# Editing an antibody against a bacterial LTXXQ motif protein

The target is a bacterial LTXXQ motif family protein.

Target sequence: MKKIIVLLLLLTVSVAQAQKNQKAVALAEKLSKVMEFDEDQNAKLLELILDRNNKKRALRKEYADDKDTFKVKAKEVEKAYNKDLRVLAGIEKFKLLVVYRKAKRAANN

Starting antibody Fv, numbered sequentially along each chain: VH: QVQLVQSGAEVKKPGSSVKVSCKASGYTFKFYGIHWVRQAPGQGLEWMGEIFAFDGETDYNQRFKGRVTITADESTSTAYMELSSLRSEDTAVYYCARSMLNRYGILVIWGQGTLVTVSS VL: DIVMTQTPLSLSVTPGQPASISCRSSQSLVSYFGTSLLHWYLQKPGQSPQLLIYEVSKRASGVPDRFSGSGSGTDFTLKISRVEAEDVGVYYCMQSLHARLTFGQGTKLEIK

Predicted starting complex, target first:
């Protein structure tokens, strides 16, 4: 009984982590296509996305009872990610992301 | 040639606002971040914030608690820094500086500085 | 914030002699790309700051090779192999890791 419950908890944790990584992989692949990234840039983009997601998750836990502070700190994490992405892409490829984001906002209208 | 030319010195009263301009020439304005750094008399350098004109994103030093607004006008290749609710402690030389291409925060080209004096 | 601490805060050097300035950061300056984002500026009397060294050891355009930088992680050094009269001014280290940019307090270099 107890060993089965622990095993099921470990399996559910493992599945949840794989799903989070799978979403990050899918996002990295999508944005890499948009920005015409090579394999090295795509791998580094995945690292940036995972780091951003982990930082925001930690903030959500730390500030669960303080949504105003969470919003401020989460915005700081997002801004740092965008700066690292600018550097990773360079201006020529980063332009493609800006155009993509603009088009996506217009489509959601 | 690449240069940043700032607006002239200003004398302001406490509680007012100042807006300093930084006109860029000799390069493609929107491809580089413009940073603002100040230096109080006899003191060191303090970063205030940044704008990246291509996407309009800004980032600010939270020590100013929302008193700083940084903007850019692509059509005139000019960045602006506005500091509100001025105090005597805001007396400083204010610099604009351009980043290195495809880098963040490596400040290569500096304006000549703008002295802002806040006195009653 | 990342605190940058310079030593010494003042330095008096006989022309032709070497000089060394230390900068210590409150946390690692290594980026996700493996580079340390530590830079050195010189502010000559009455002038705007100018970039000397970027990313620890890379000299900015036009900077003489008597200026060199070294270090890693949290400990960094600027060296001037032979100080010249035009080297007078205040030297600042600065970090540009994606956090808020911060400068050291400055080191004033004077000629004896």
């Amino acid at each position: 009984m107890k060993k089965i419950i622990v095993l099921l908890l470990l399996l559910t944790v493992s599945v949840a982590q794989a799903q989070k990584n799978q979403k990050a992989v899918a996002l990295a692949e999508k944005l890499s296509k948009v920005m015409e990234f090579d394999e090295d840039q795509n791998a580094k983009l995945l690292e940036l996305i995972l780091d951003r997601n982990n930082k925001k998750r930690a903030l959500r836990k730390e500030y669960a009872d303080d949504k105003d502070t969470f919003k401020v700190k989460a915005k700081e994490v997002e801004k740092a990610y965008n700066k690292d992405l600018r550097v990773l892409a360079g201006i020529e490829k980063f332009k493609l992301l800006v155009v993509y984001r603009k088009a996506k906002r217009a489509a959601n209208n | 040639q690449v240069q940043l030319v700032q607006s002239g010195a200003e004398v302001k009263k406490p509680g007012s606002s100042v807006k300093v301009s930084c006109k860029a020439s000799g390069y493609t304005f929107k491809f580089y971040g413009i940073h603002w750094v100040r230096q109080a008399p006899g003191q060191g350098l303090e970063w205030m914030g940044e704008i990246f004109a291509f996407d309009g994103e800004t980032d600010y030093n939270q020590r100013f608690k929302g008193r700083v607004t940084i903007t850019a006008d692509e059509s005139t290749s000019t960045a602006y820094m506005e500091l509100s609710s001025l105090r005597s402690e805001d007396t400083a030389v204010y610099y604009c500086a351009r980043s290195m291409l495809n880098r963040y925060g490596i400040l290569v080209i500096w304006g000549q500085g703008t002295l802002v004096t806040v006195s009653s | 914030d990342i605190v940058m601490t310079q030593t010494p805060l003042s330095l008096s050097v006989t022309p032709g002699q070497p000089a060394s300035i230390s900068c210590r950061s409150s946390q690692s300056l290594v980026s996700y790309f493996g580079t340390s984002l530590l830079h050195w500026y010189l502010q000559k009397p009455g002038q705007s700051p100018q970039l000397l060294i970027y990313e620890v050891s890379k000299r900015a355009s036009g900077v003489p090779d008597r200026f060199s930088g070294s270090g890693s992680g949290t400990d960094f050094t600027l060296k001037i192999s032979r100080v010249e009269a035009e080297d007078v001014g205040v030297y600042y280290c600065m970090q540009s890791l994606h956090a808020r940019l911060t400068f050291g307090q400055g080191t004033k270099l004077e000629i004896k």

All structures and outcomes here are computed predictions, untested by experiment.

## 1. Heavy-chain F31V

The starting design is the first parent, the best design so far. Its heavy-chain F31, in CDR-H1, rests against target I91 and K95. Adding F31V should make binding much weaker, so the parent stays. The model cannot place the variant reliably, perhaps because valine is too short to fill this space and offers nothing in return.

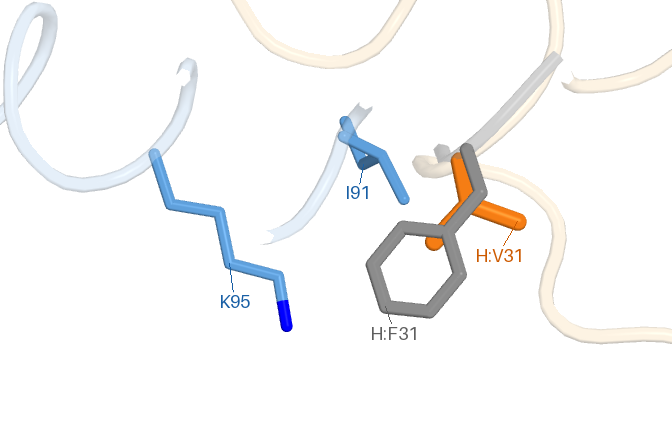
Heavy-chain F31V overlaid on the parent's pose near target I91 and K95, with the old side chain gray, the new one orange and target residues blue. Only one of the repeated predictions is pictured each time, with dashes for its possible hydrogen bonds; only those that persist from model to model count as bonds in the text.

## 2. Heavy-chain T58G

Heavy-chain T58, in CDR-H2, hydrogen-bonds to target K79 through its backbone. Relative to the parent, T58G is predicted to strongly disfavor complex formation, and it is dropped. Glycine retains the backbone atoms, so the cost may come from a more flexible loop.

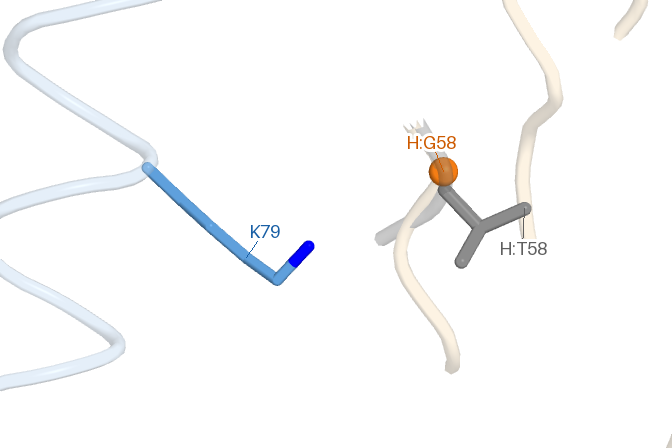
Heavy-chain T58G beside target K79.

## 3. Heavy-chain N102H

In CDR-H3, heavy-chain N102 lies against target G90 and hydrogen-bonds to the backbone of target I91. Following N102H, the target is expected to be bound far worse, so asparagine stays. No dependable structure emerges, but a histidine ring may be too bulky to make the same close approach.

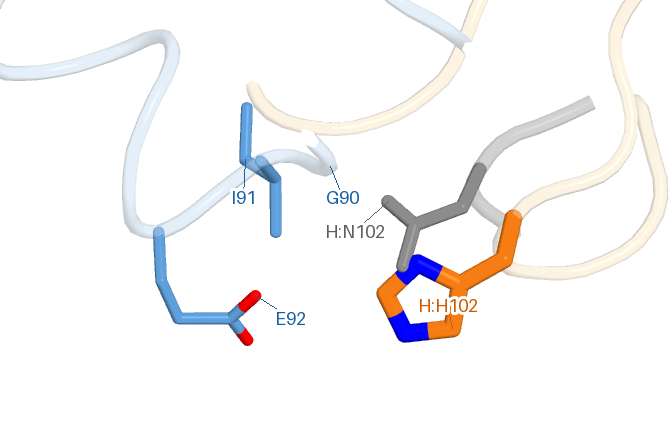
Heavy-chain N102H overlaid on the parent's pose, with target G90, I91 and E92.

## 4. Heavy-chain F52Y

Heavy-chain F52, in CDR-H2, nestles among target R86, I91 and F94. F52Y makes for a much worse predicted binder and is discarded. Tyrosine adds only a hydroxyl, which suggests that this largely nonpolar site lacks room or a hydrogen-bond partner for it.

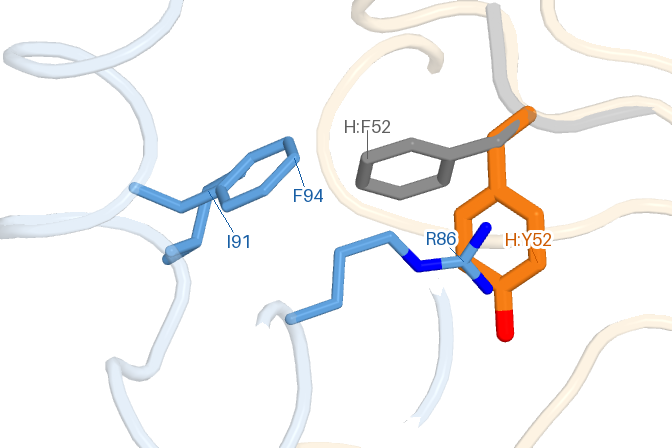
Heavy-chain F52Y overlaid on the parent's pose, with target R86, I91 and F94.

## 5. Heavy-chain N102G and light-chain Y32W

Heavy-chain N102 meets target G90 and I91, while light-chain Y32, in CDR-L1, touches target L48 and hydrogen-bonds to target D51. The model estimates that N102G with Y32W greatly diminishes binding, and neither is kept. Glycine cannot make asparagine's side-chain hydrogen bond, and tryptophan may crowd its site. Either edit, or both, could be responsible.

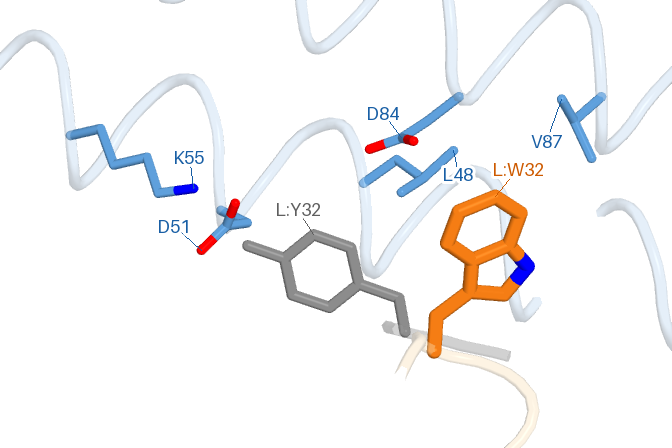
Light-chain Y32W overlaid on the parent's pose, with target L48, D51, K55, D84 and V87.

## 6. Heavy-chain L101Y

Heavy-chain L101, in CDR-H3, only grazes target I91. Adding L101Y is expected to make binding much weaker, so leucine remains. Such a light contact does not explain the loss, though the larger ring might disturb the loop that positions heavy-chain N102.

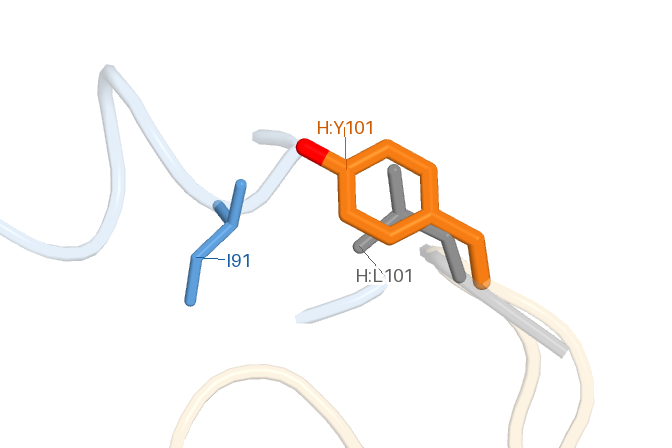
Heavy-chain L101Y beside target I91.

## 7. Heavy-chain F52L

This edit puts leucine in place of the heavy-chain ring that meets target R86, I91 and F94. In the model, F52L seems to strongly disfavor complex formation, and the parent stands. Leucine is hydrophobic too, so the site probably depends on phenylalanine's reach and flat shape.

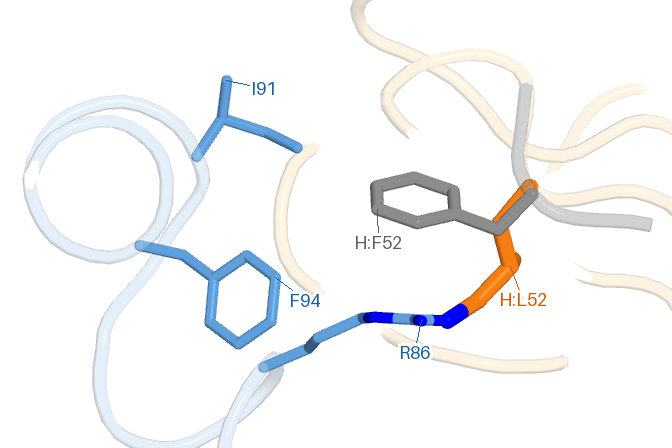
Heavy-chain F52L among target R86, I91 and F94.

## 8. Heavy-chain F52W

Here heavy-chain F52, against the same target R86, I91 and F94, becomes a larger aromatic residue. Following F52W, the target is predicted to be bound far worse, and phenylalanine is retained. With tyrosine, leucine and tryptophan all leaving the complex uncertain, a close fit to phenylalanine is the simplest inference.

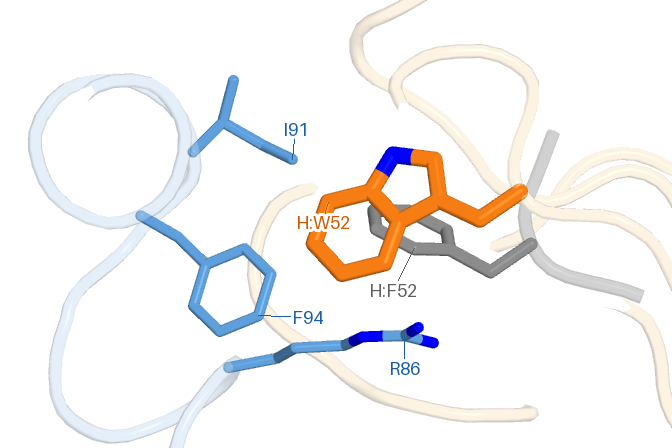
Heavy-chain F52W among target R86, I91 and F94.

## 9. Light-chain H98F

Light-chain H98, in CDR-L3, has no lasting contact with the target. H98F makes for a worse predicted binder and is set aside. The variant's placement is unclear, and the contacts offer no explanation.

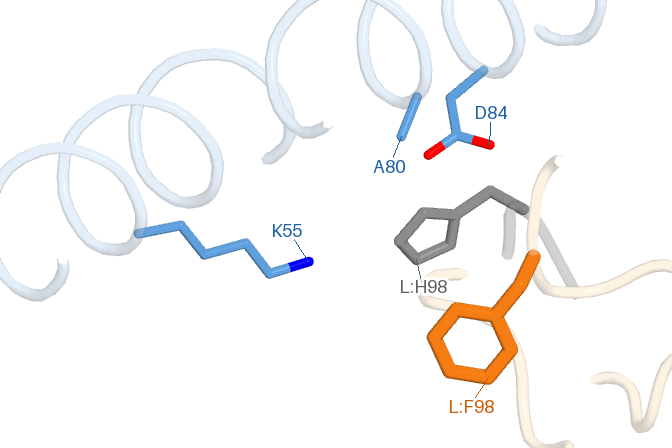
Light-chain H98F with target K55, A80 and D84.

## 10. Heavy-chain D55N

Heavy-chain D55, in CDR-H2, brushes target F94 and V98. The model estimates that D55N diminishes binding, so aspartate stays. Asparagine has nearly the same shape but no charge, suggesting that the negative charge helps, perhaps through attraction to this lysine-rich target.

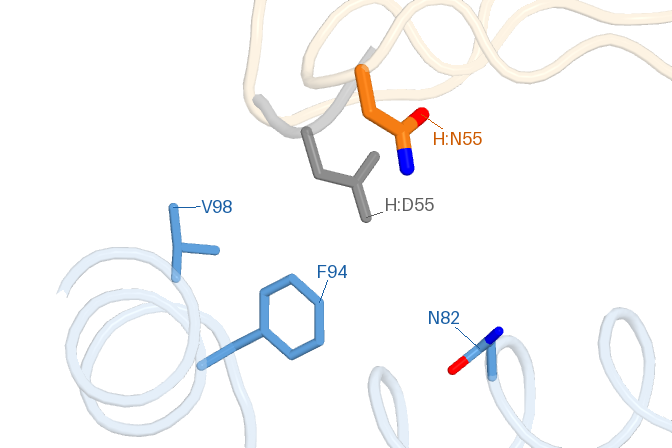
Heavy-chain D55N with target N82, F94 and V98.

## 11. Heavy-chain D55M

The same heavy-chain aspartate, at the edge of target F94 and V98, now becomes a longer, hydrophobic methionine. Adding D55M should make predicted binding much weaker, and the parent is unchanged. Methionine gives up both the charge and the compact polar shape, which may be why it fares worse than asparagine.

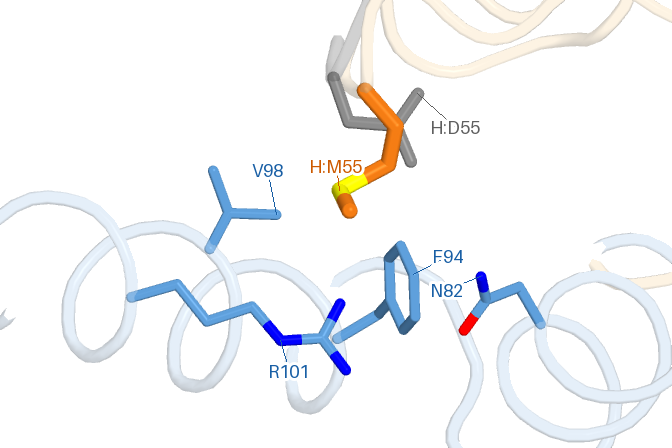
Heavy-chain D55M with target N82, F94, V98 and R101.

## 12. Light-chain Y32F

Light-chain Y32 sits against target L48 and D51, hydrogen-bonding to the latter. Relative to the parent, Y32F is predicted to favor complex formation, and this variant becomes the parent.

The ring now lies against target K44, E47 and L48, while neighboring light-chain F33 trades target K44 for D84. Removing the hydroxyl probably lets both rings settle more comfortably. A hydrogen bond can be worth little when its partners must give up water to form it.

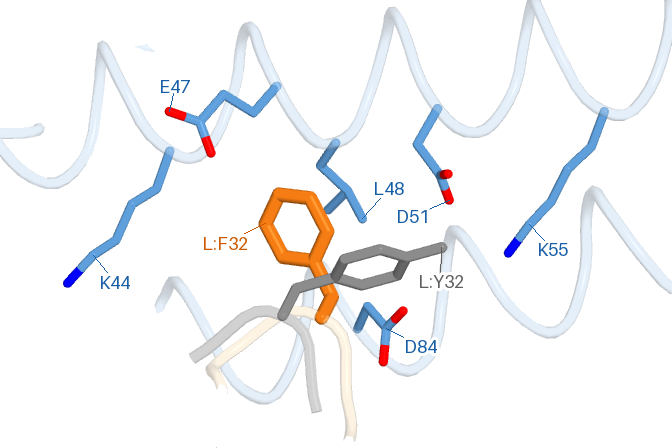
Light-chain Y32F with target K44, E47, L48, D51, K55 and D84.

## 13. Heavy-chain F31D

In the current parent, heavy-chain F31 leans on target I91. Following F31D, the target is expected to be bound better, and the edit is carried forward.

Aspartate still touches target I91 and forms a salt bridge with target K95. Elsewhere, heavy-chain F52 gains contact with target I91, and light-chain F32 loses target K44. The salt bridge apparently outweighs repulsion from nearby target E92. Valine also shortens this side chain, but has no charge to compensate.

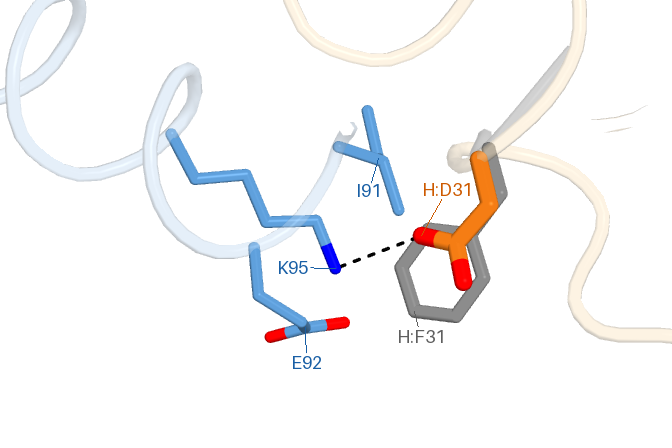
Heavy-chain F31D with target I91, E92 and K95.

## 14. Light-chain H98Q and A99V

In CDR-L3, light-chain H98 has no stable target partner, and light-chain A99 just skims target K83. Together, H98Q and A99V make for a better predicted binder, so both join the parent.

Glutamine lightly touches target K83, and valine rests on target K79. The extra methyl groups may cover the hydrocarbon part of that lysine, but neither edit is tried alone, so the gain belongs to the pair.

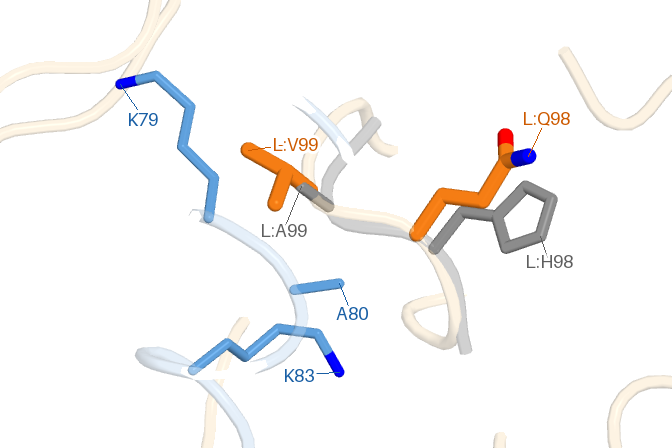
Light-chain H98Q and A99V with target K79, A80 and K83.

## 15. Heavy-chain N102Y and light-chain F32I

Heavy-chain N102 still touches target G90 and bonds to the target I91 backbone, while light-chain F32 covers target E47 and L48. The model estimates that N102Y with F32I sharply diminishes binding, and both are dropped. Their effects cannot be separated, though every variant replacing heavy-chain N102 fares poorly, consistent with a need for its small amide.

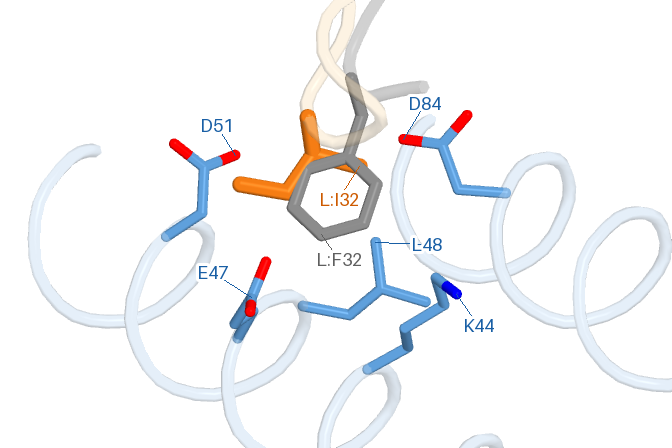
Light-chain F32I with target K44, E47, L48, D51 and D84.

## 16. Heavy-chain F54L

Heavy-chain F54, in CDR-H2, presses against target K95 and V98. Adding F54L is predicted to make binding tighter, and the edit is kept.

Leucine touches the same residues. Heavy-chain E50 and D59 gain salt bridges to target K83, while light-chain L97 loses its backbone hydrogen bond to that lysine and heavy-chain D55 loses contact with target V98. The smaller side chain may let the antibody shift toward better charge pairing.

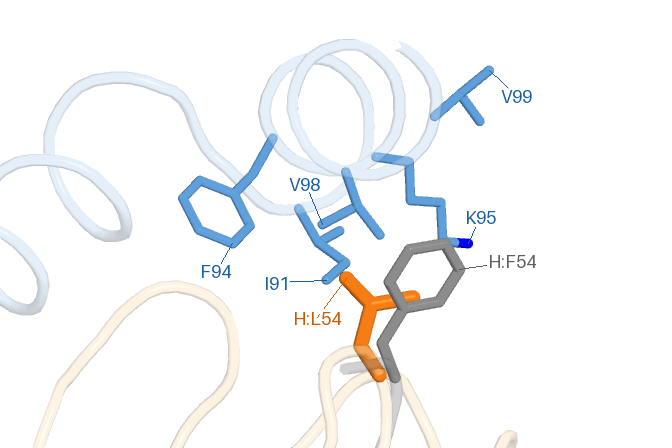
Heavy-chain F54L with target I91, F94, K95, V98 and V99.

## What this target wants from a binder

The best design carries heavy-chain F31D and F54L with light-chain Y32F, H98Q and A99V. It is predicted to bind far better than the start, with a confidently modelled interface.

Final sequence: VH: QVQLVQSGAEVKKPGSSVKVSCKASGYTFKDYGIHWVRQAPGQGLEWMGEIFALDGETDYNQRFKGRVTITADESTSTAYMELSSLRSEDTAVYYCARSMLNRYGILVIWGQGTLVTVSS VL: DIVMTQTPLSLSVTPGQPASISCRSSQSLVSFFGTSLLHWYLQKPGQSPQLLIYEVSKRASGVPDRFSGSGSGTDFTLKISRVEAEDVGVYYCMQSLQVRLTFGQGTKLEIK

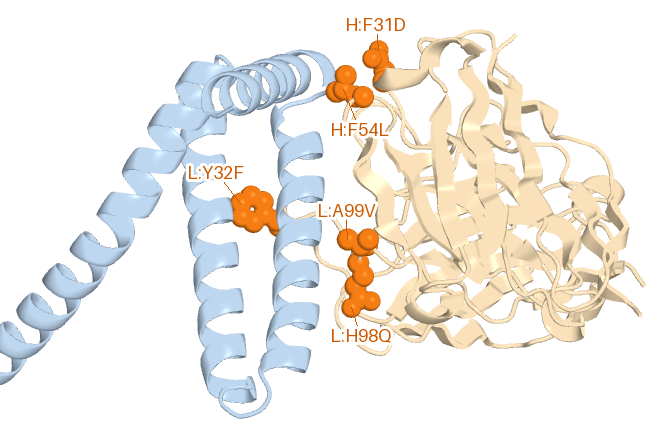
The final complex, with the target pale blue, the binder pale orange and side chains that differ from the start as orange spheres.

The predictions favor acidic residues opposite the target's positive charges. Heavy-chain D31 pairs with target K95, heavy-chain E50 with target K83 and R86, and heavy-chain D59 with target K79 and K83.

They also favor closely fitted hydrophobic side chains. On the heavy chain, that means phenylalanine at 52 against target R86, I91 and F94, leucine at 54 against target K95 and V98, and leucine at 101 beside target I91. Light-chain F32 covers target E47 and L48, and light-chain F33 covers target D84, V87 and L88. Light-chain V99, favored together with Q98, meets target K79, A80 and K83. Heavy-chain N102 and T58 supply hydrogen bonds to target I91 and K79, respectively.

The predictions argue against swapping heavy-chain F52 or N102, neutralizing heavy-chain D55, or placing valine at heavy-chain 31 or glycine at heavy-chain 58. They also discourage adding bulkier rings where contact is slight or absent, as at heavy-chain 101 and light-chain 98.